# Editing an antibody against a bacterial calcium binding protein

Target, a bacterial calcium binding protein: MSTWTPAALEALIEEATIDAYGEDEQLTGFFTMIEESLAVPFTTTVLGVEVSVVGVDLTDDGRVVAHRARGAVRQDIGILDLPLPEPAPEGSQWIEAYRYWAR

Starting antibody Fv: VH: EVQLVQSGAEVKKPGASVKVSCKASGYTFSKYYLHWVRQAPGQGLEWIGYILPIFSRATYRRKFQGRVTMTADTSTSTVYMELSSLRSEDTAVYYCARAGSRIQRPGLAYWGQGTLVTVSS VL: DVQVTQSPSSLSASVGDRVTITCRSSQSSSYRFRRDLLSWYLHKPGKAPQLLIYEASKRASGVPDRFSGSGSGTDFTLTISSLQPEDFATYYCQQSEDPDWTFGQGTKVEIK

The predicted pose of the binder on its target:
Amino acid sequence: MSTWTPAALEALIEEATIDAYGEDEQLTGFFTMIEESLAVPFTTTVLGVEVSVVGVDLTDDGRVVAHRARGAVRQDIGILDLPLPEPAPEGSQWIEAYRYWAR
Amino acid sequence: EVQLVQSGAEVKKPGASVKVSCKASGYTFSKYYLHWVRQAPGQGLEWIGYILPIFSRATYRRKFQGRVTMTADTSTSTVYMELSSLRSEDTAVYYCARAGSRIQRPGLAYWGQGTLVTVSS
Amino acid sequence: DVQVTQSPSSLSASVGDRVTITCRSSQSSSYRFRRDLLSWYLHKPGKAPQLLIYEASKRASGVPDRFSGSGSGTDFTLTISSLQPEDFATYYCQQSEDPDWTFGQGTKVEIK
């Protein structure tokens, strides 16, 4: 559940994409803010199943993904599709800004 | 411990091409822009362009468009710059350089040792 | 195209002198760039350039306090408060506010 106003999200977008020219630099900006700020690991529920988010990455096709684990099984989920738990982890505001930017 | 190590000097004839390499270490290669800058004898520094290796996507200064190609090999952490249709005015020391940060344009903080390219008939 | 012009093209100075170099950009930043993206470099023959100042006024890591940058918009200044023997070099400003990262033509600081 986002607690961020549109104005607050726009300020985060500006910070994440400061000095960026074009979409590639903007995306790298969001990935960097998320990778550096998001507190991992944290637990969330995807389709009724608890999973652990253990990291994030940027793919060569331009997606920010979360690395999730359930036991020994490792899977990626697009960060745009990742449910955030309540309370949200530290650094989740950068995920919310990315989502808002990508809408 | 960021290091950028470039290939050795080259001597070329007008009309040929040259390909200079820049091997990076000490950081996450694929996620940082890597730039190329040159200096001709008696001249100032001249920016050529940059590449982001993860996307294999480059941006070139307009004067070089059509003559320069930058590529990246993530398996060897190496960027290549190829300049074609060489002229005598392309004689220069060519540097690769990395910005200080992924998300800011804080200037080019890390530099390779330079590669002399000489174009003579 | 953004044009970047330095002044003077060269100067002679003695150790201990205060040195001032100016840089003018033909345009200021766009809406996407909220900061003055102007950098200063020191360059000696046979060596790679060295970043001194970024974002107009921020010293790069390891750069001595005698180097300072100022200015905004289109007009920028590098000041060396007390010139040292290792500071005799060519200085370049560079703007990075558009897709191109354009250098000034350079200012050579020579020993008097």

The site is rich in acidic residues. It includes a target loop carrying I18, D19 and Y21, a helical stretch from D24 to E36, and a strand-and-loop segment from D57 to G62. Numbering is sequential along each chain.

All structures and outcomes here are computed, so they are plausible predictions that no measurement has confirmed. Each step edits the parent sequence, meaning the best design so far.

## Heavy-chain K31N and I103E

Q: What do heavy-chain K31N in CDR-H1 and I103E in CDR-H3 do?

A: The variant is expected to be a much weaker binder, and it is dropped. In the parent sequence, K31 forms a salt bridge with target D57 and touches F31, while I103 rests on target G29 and T32. The variant has no reliable pose, but removing a positive charge and adding a negative one probably suits this acidic surface poorly.

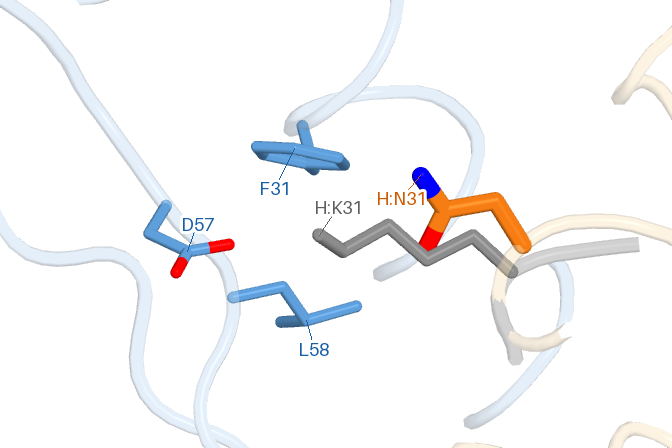
Heavy-chain K31N is overlaid on the parent pose, with the old side chain gray, the new one orange, and target F31, D57 and L58 blue. Only one of the repeated predictions is pictured each time, with dashes for its possible hydrogen bonds; the description keeps to bonds found in a majority of the models.

## Heavy-chain R105L and light-chain F33R

Q: How does heavy-chain R105L in CDR-H3 fare with light-chain F33R in CDR-L1?

A: A much weaker binder is expected, so the parent sequence stays. Both original residues lie against target D19 and Y21, and R105 pairs with target E25. The new contacts are uncertain, though leucine cannot keep that salt bridge.

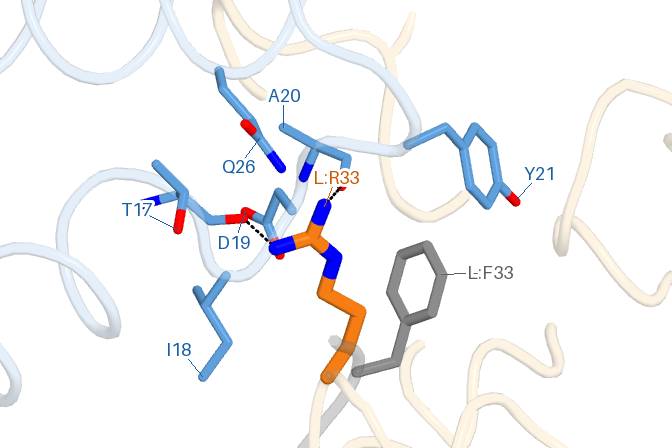
Light-chain F33R is shown beside target D19 and Y21.

## Heavy-chain R57Y and light-chain L37H

Q: What follows from heavy-chain R57Y in CDR-H2 and light-chain L37H in CDR-L1?

A: This design is expected to be a far weaker binder and is set aside. R57 forms a salt bridge with target D24, and L37 touches target D19. The variant cannot be placed confidently, but losing the charge pair is a plausible cost.

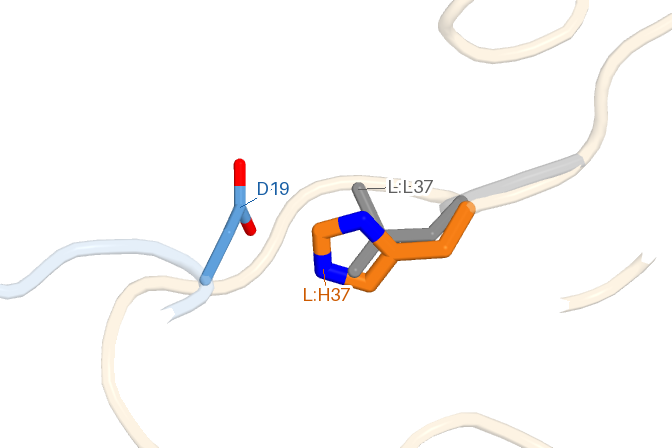
Light-chain L37H is overlaid on the parent pose near target D19.

## Heavy-chain L52W and F55L

Q: What if CDR-H2 takes heavy-chain L52W and F55L?

A: The expected result is a much weaker binder, and neither edit is kept. L52 only grazes target T28, whereas F55 nestles among target D24, L27, L58, D60 and G62. Leucine may underfill that space, or tryptophan may crowd it; no dependable structure settles which.

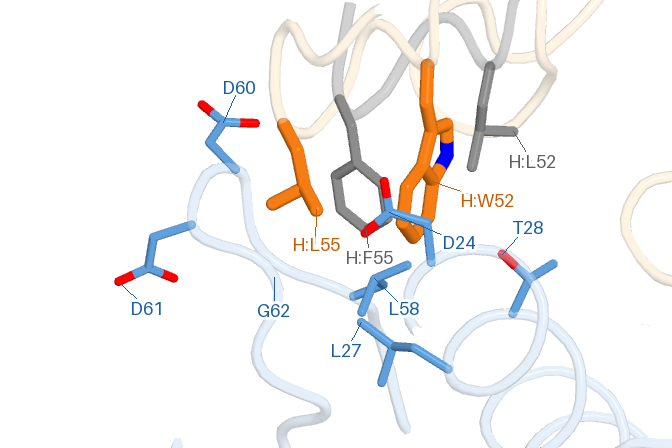
Heavy-chain F55L and L52W appear with target D24, L27, T28 and L58.

## Heavy-chain R105T and light-chain R32N

Q: How do heavy-chain R105T and light-chain R32N in CDR-L1 compare with the parent sequence?

A: They are expected to make a much weaker binder and are discarded. R105 pairs with target E25, and R32 hydrogen-bonds to target T17. The new pose is unresolved, but both replacements are shorter and neutral, which may cost reach and attraction.

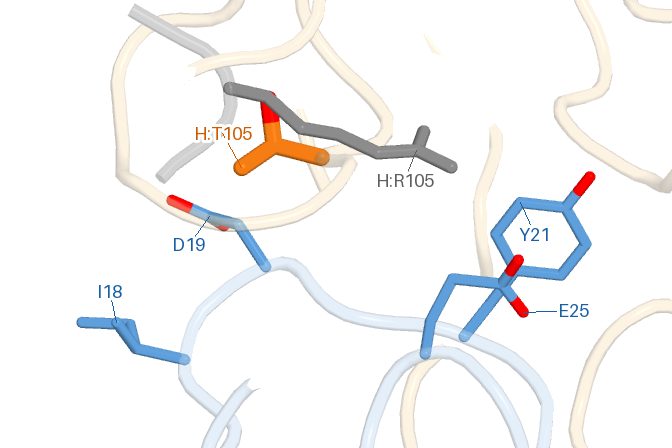
Heavy-chain R105T is drawn with target D19, Y21 and E25.

## Heavy-chain I103A and light-chain F33Y

Q: What happens with heavy-chain I103A and light-chain F33Y?

A: The parent sequence stays, as this variant is expected to be a much weaker binder. Alanine offers less surface to target G29 and T32, while tyrosine adds a hydroxyl to the ring beside target D19 and Y21. Without a trustworthy pose, the size of the loss is unexplained.

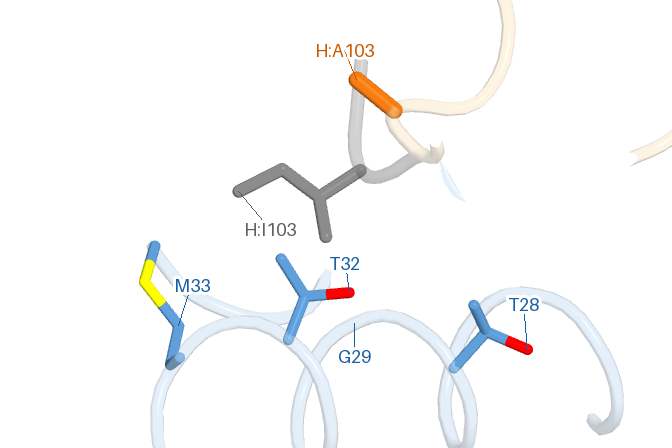
Heavy-chain I103A appears beside target G29 and T32.

## Heavy-chain F55N and R102S

Q: What comes of heavy-chain F55N together with R102S in CDR-H3?

A: A far weaker binder is expected, and the pair is dropped. Asparagine removes the ring lying against target L27 and L58. Serine replaces an arginine that hydrogen-bonds to target T32 and pairs with E35. Either loss could matter, and the new arrangement is uncertain.

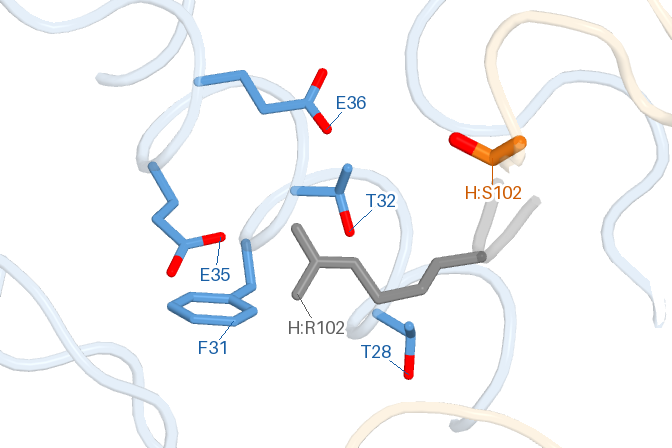
Heavy-chain R102S is overlaid on the parent pose near target T32 and E35.

## Heavy-chain I103W and light-chain L37F

Q: What is the effect of two aromatic edits, heavy-chain I103W and light-chain L37F?

A: The design is expected to be a much weaker binder and goes no further. I103 meets the target helix at G29 and T32, and L37 meets target D19. Rigid rings may fit these spots poorly, although no reliable pose shows a clash.

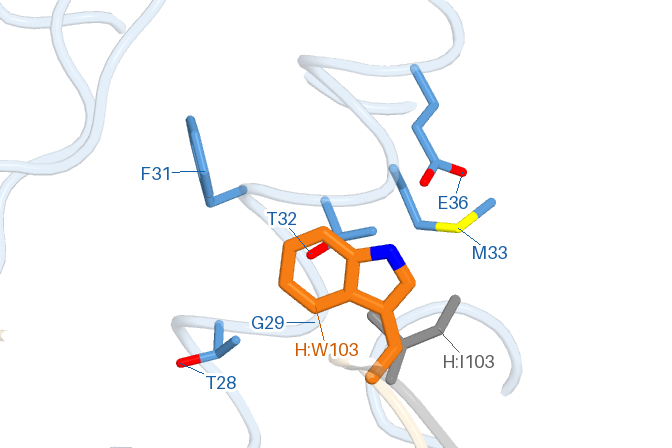
Heavy-chain I103W is overlaid on the parent pose beside target G29, T32 and M33.

## Heavy-chain L52Q and light-chain P99W

Q: How does heavy-chain L52Q fare with light-chain P99W in CDR-L3?

A: Together they are expected to give a much weaker binder, so neither stays. L52 just brushes target T28, and P99 has no consistent target contact. These contacts do not explain the result, and the variant's placement is unclear. Altered loop shape is one possibility.

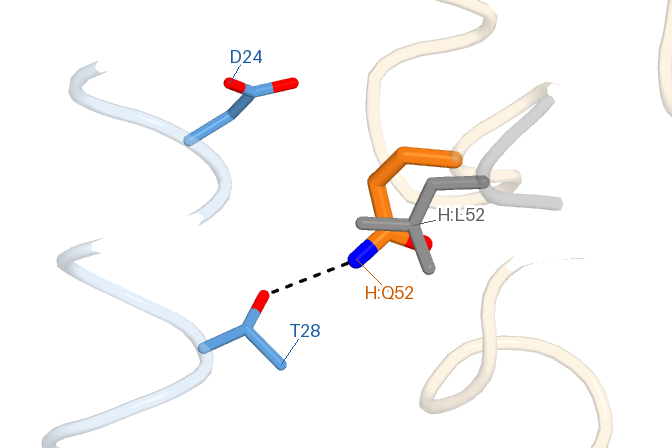
Heavy-chain L52Q is shown with target D24 and T28.

## Light-chain R32S and R35K

Q: What if CDR-L1 takes light-chain R32S and R35K?

A: A much weaker binder is expected, leaving the parent sequence unchanged. R32 hydrogen-bonds to target T17, and R35 lies against target I18. Serine gives up length and charge, so it may be the costlier edit, but there is no firm pose to check.

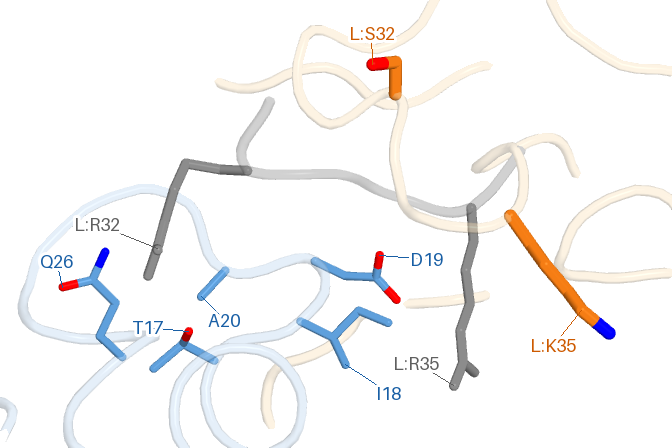
Light-chain R35K and R32S are overlaid on the parent pose near target T17, I18 and D19.

## Heavy-chain R102D and light-chain P99R

Q: What do heavy-chain R102D and light-chain P99R do?

A: This variant is expected to be a far weaker binder and is discarded. Aspartate reverses the charge that pairs with target E35 and may be repelled there. Replacing proline could also disturb CDR-L3. Neither new side chain can be located with confidence.

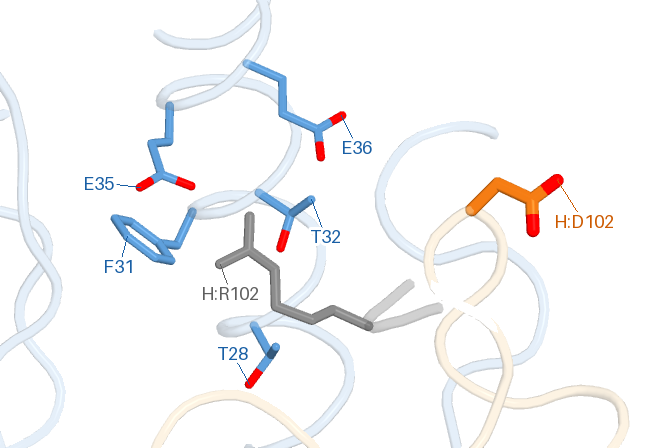
Heavy-chain R102D is overlaid on the parent pose near target T32, E35 and E36.

## Heavy-chain I54K and light-chain R34K

Q: What results from heavy-chain I54K in CDR-H2 and light-chain R34K in CDR-L1?

A: The expectation is a much weaker binder, so both are dropped. I54 sits against target L58, T59 and D60, and R34 against target E14. The new contacts are unknown, but extra positive charge does not seem enough to offset disturbed packing.

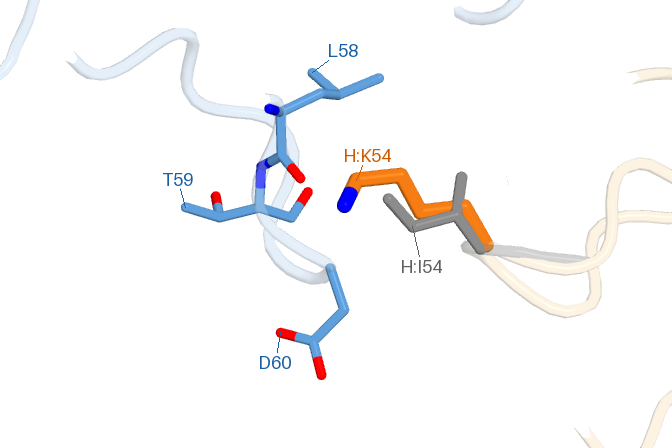
Heavy-chain I54K is overlaid on the parent pose beside target L58, T59 and D60.

## Heavy-chain I103R and light-chain F33K

Q: What happens with heavy-chain I103R and light-chain F33K?

A: The variant is expected to be a stronger binder and becomes the parent sequence. R103 gives up isoleucine's contact with target G29, keeps T32, and hydrogen-bonds to the backbone of target E15. K33 only skims target I18 and D19, where phenylalanine lay against D19 and Y21. Light-chain R32 also gains a hydrogen bond to the target A20 backbone.

Arginine's reach and positive charge may supply what glutamate, alanine and tryptophan cannot at heavy-chain position 103, though neither edit is tested alone.

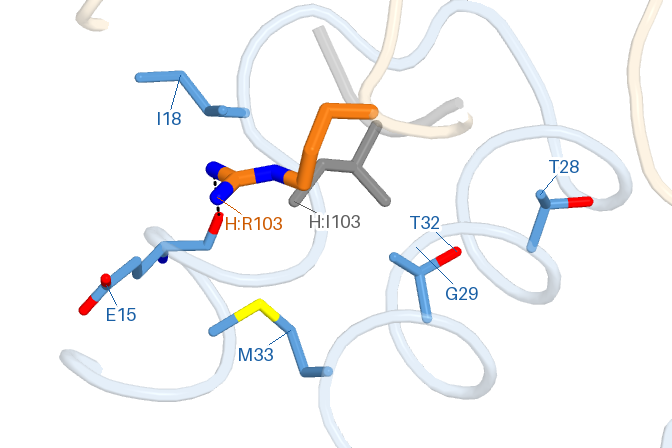
Heavy-chain I103R is drawn with target E15, G29 and T32.

## Heavy-chain R57N and light-chain P99I

Q: How do heavy-chain R57N and light-chain P99I affect this parent sequence?

A: A weaker binder is expected, and neither is kept. N57 trades the salt bridge to target D24 for a hydrogen bond, probably reducing attraction. I99 touches target Y21, as P99 now does in the parent sequence. Light-chain R32 loses its bond to target A20.

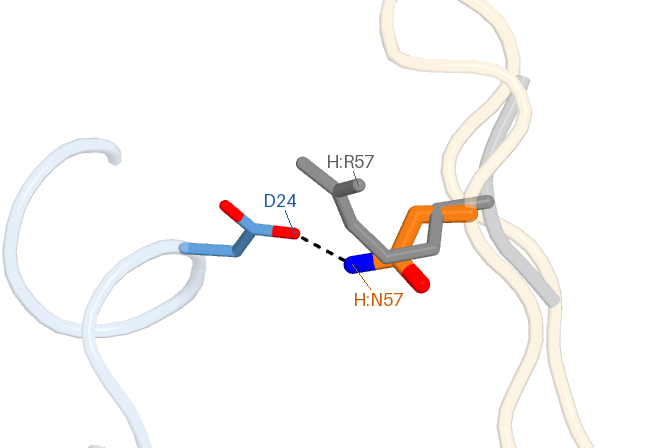
Heavy-chain R57N appears beside target D24.

## Heavy-chain R102G and R105K

Q: What if CDR-H3 takes heavy-chain R102G and R105K?

A: The design is expected to be a much weaker binder and is set aside. Glycine removes the side chain that engages target T32 and E35. Lysine stays positive but may not reproduce arginine's fit against target Y21 and E25. No dependable pose separates these effects.

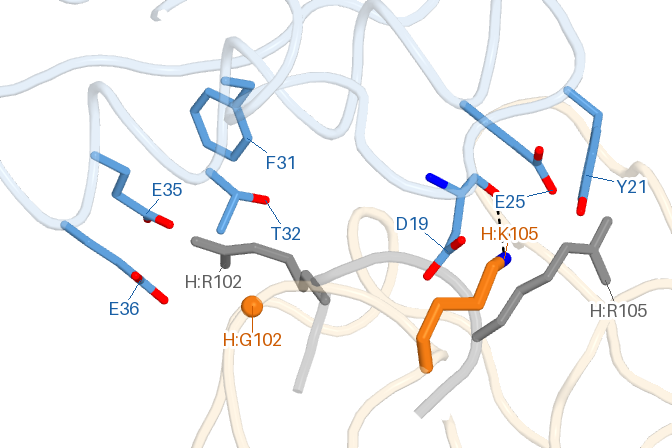
Heavy-chain R105K and R102G are shown with target Y21, E25, T32 and E35.

## Heavy-chain I54Y and light-chain E97V

Q: What follows from heavy-chain I54Y with light-chain E97V in CDR-L3?

A: A far weaker binder is expected, so the parent sequence stands. I54 fits against target L58, T59 and D60, while E97 scarcely reaches target Y21. The variant's pose is uncertain, but tyrosine, like lysine, may be too long for a spot that suits isoleucine.

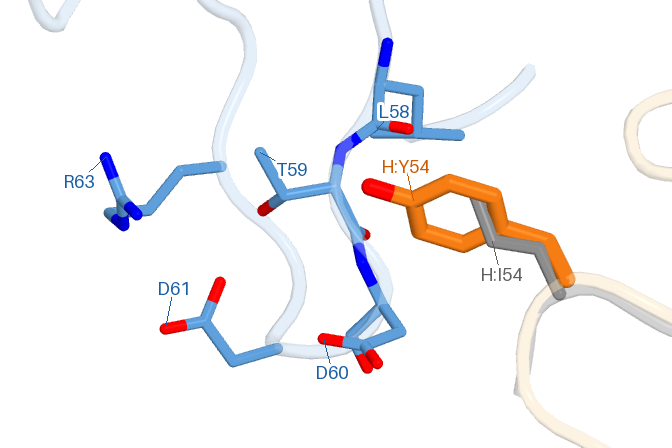
Heavy-chain I54Y is overlaid on the parent pose near target L58, T59 and D60.

## Heavy-chain Q104G and light-chain R35K

Q: How does heavy-chain Q104G in CDR-H3 fare with light-chain R35K?

A: This design is expected to be a stronger binder, and both edits are kept. Q104 touches target D19 and A20 and hydrogen-bonds to the E25 backbone, whereas glycine merely brushes target I18 and D19. K35 stays against target I18 but loses arginine's salt bridge to D19, and light-chain R32 loses its bond to target A20.

In exchange, heavy-chain R102 gains a salt bridge with target E36, and heavy-chain R103 settles against target G29. Glycine may let CDR-H3 seat these arginines better, but its contribution is not isolated.

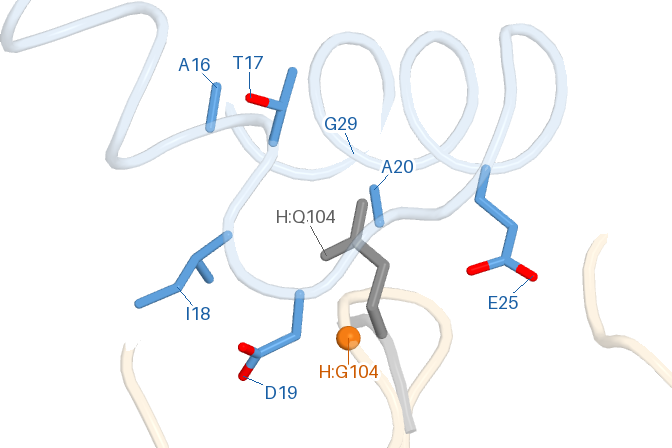
Heavy-chain Q104G is drawn with target I18, D19, A20 and E25.

## The resulting design

Best design overall: VH: EVQLVQSGAEVKKPGASVKVSCKASGYTFSKYYLHWVRQAPGQGLEWIGYILPIFSRATYRRKFQGRVTMTADTSTSTVYMELSSLRSEDTAVYYCARAGSRRGRPGLAYWGQGTLVTVSS VL: DVQVTQSPSSLSASVGDRVTITCRSSQSSSYRKRKDLLSWYLHKPGKAPQLLIYEASKRASGVPDRFSGSGSGTDFTLTISSLQPEDFATYYCQQSEDPDWTFGQGTKVEIK

It carries heavy-chain I103R and Q104G with light-chain F33K and R35K. It is expected to be a much stronger binder than the start, and its interface is predicted with moderate confidence.

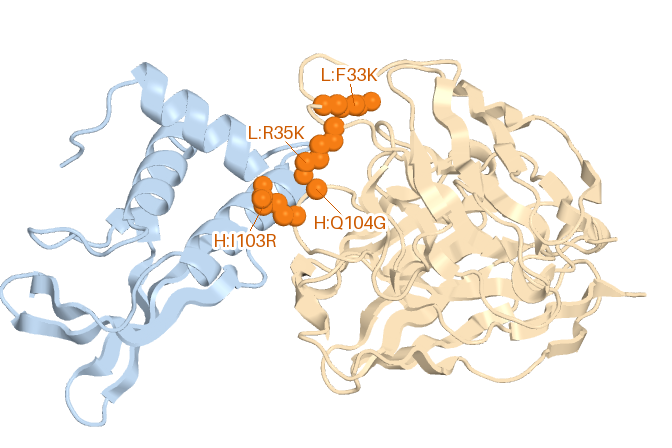
The whole final complex shows the target in pale blue, the binder in pale orange, and side chains that differ from the start as orange spheres.

## What this target wants from a binder

The predictions favor long, positive side chains facing the target's acids: heavy-chain K31 at target D57, R57 at target D24, R102 at target E35 and E36, and R105 at target E25. They also favor heavy-chain R103 reaching the target E15 backbone, with glycine next in the loop.

For packing, they favor branched heavy-chain I54 and aromatic F55 around target L58, with heavy-chain Y33 and Y50 at target E25. Light-chain R34 and K35 cover target I18, while light-chain L37 and D98 meet target D19 and Y21, respectively.

They disfavor removing the heavy-chain salt bridges, putting acids at heavy-chain 102 or 103, shrinking heavy-chain F55, and enlarging heavy-chain I54 or light-chain L37. Because every step pairs two edits, each single-position preference remains an inference.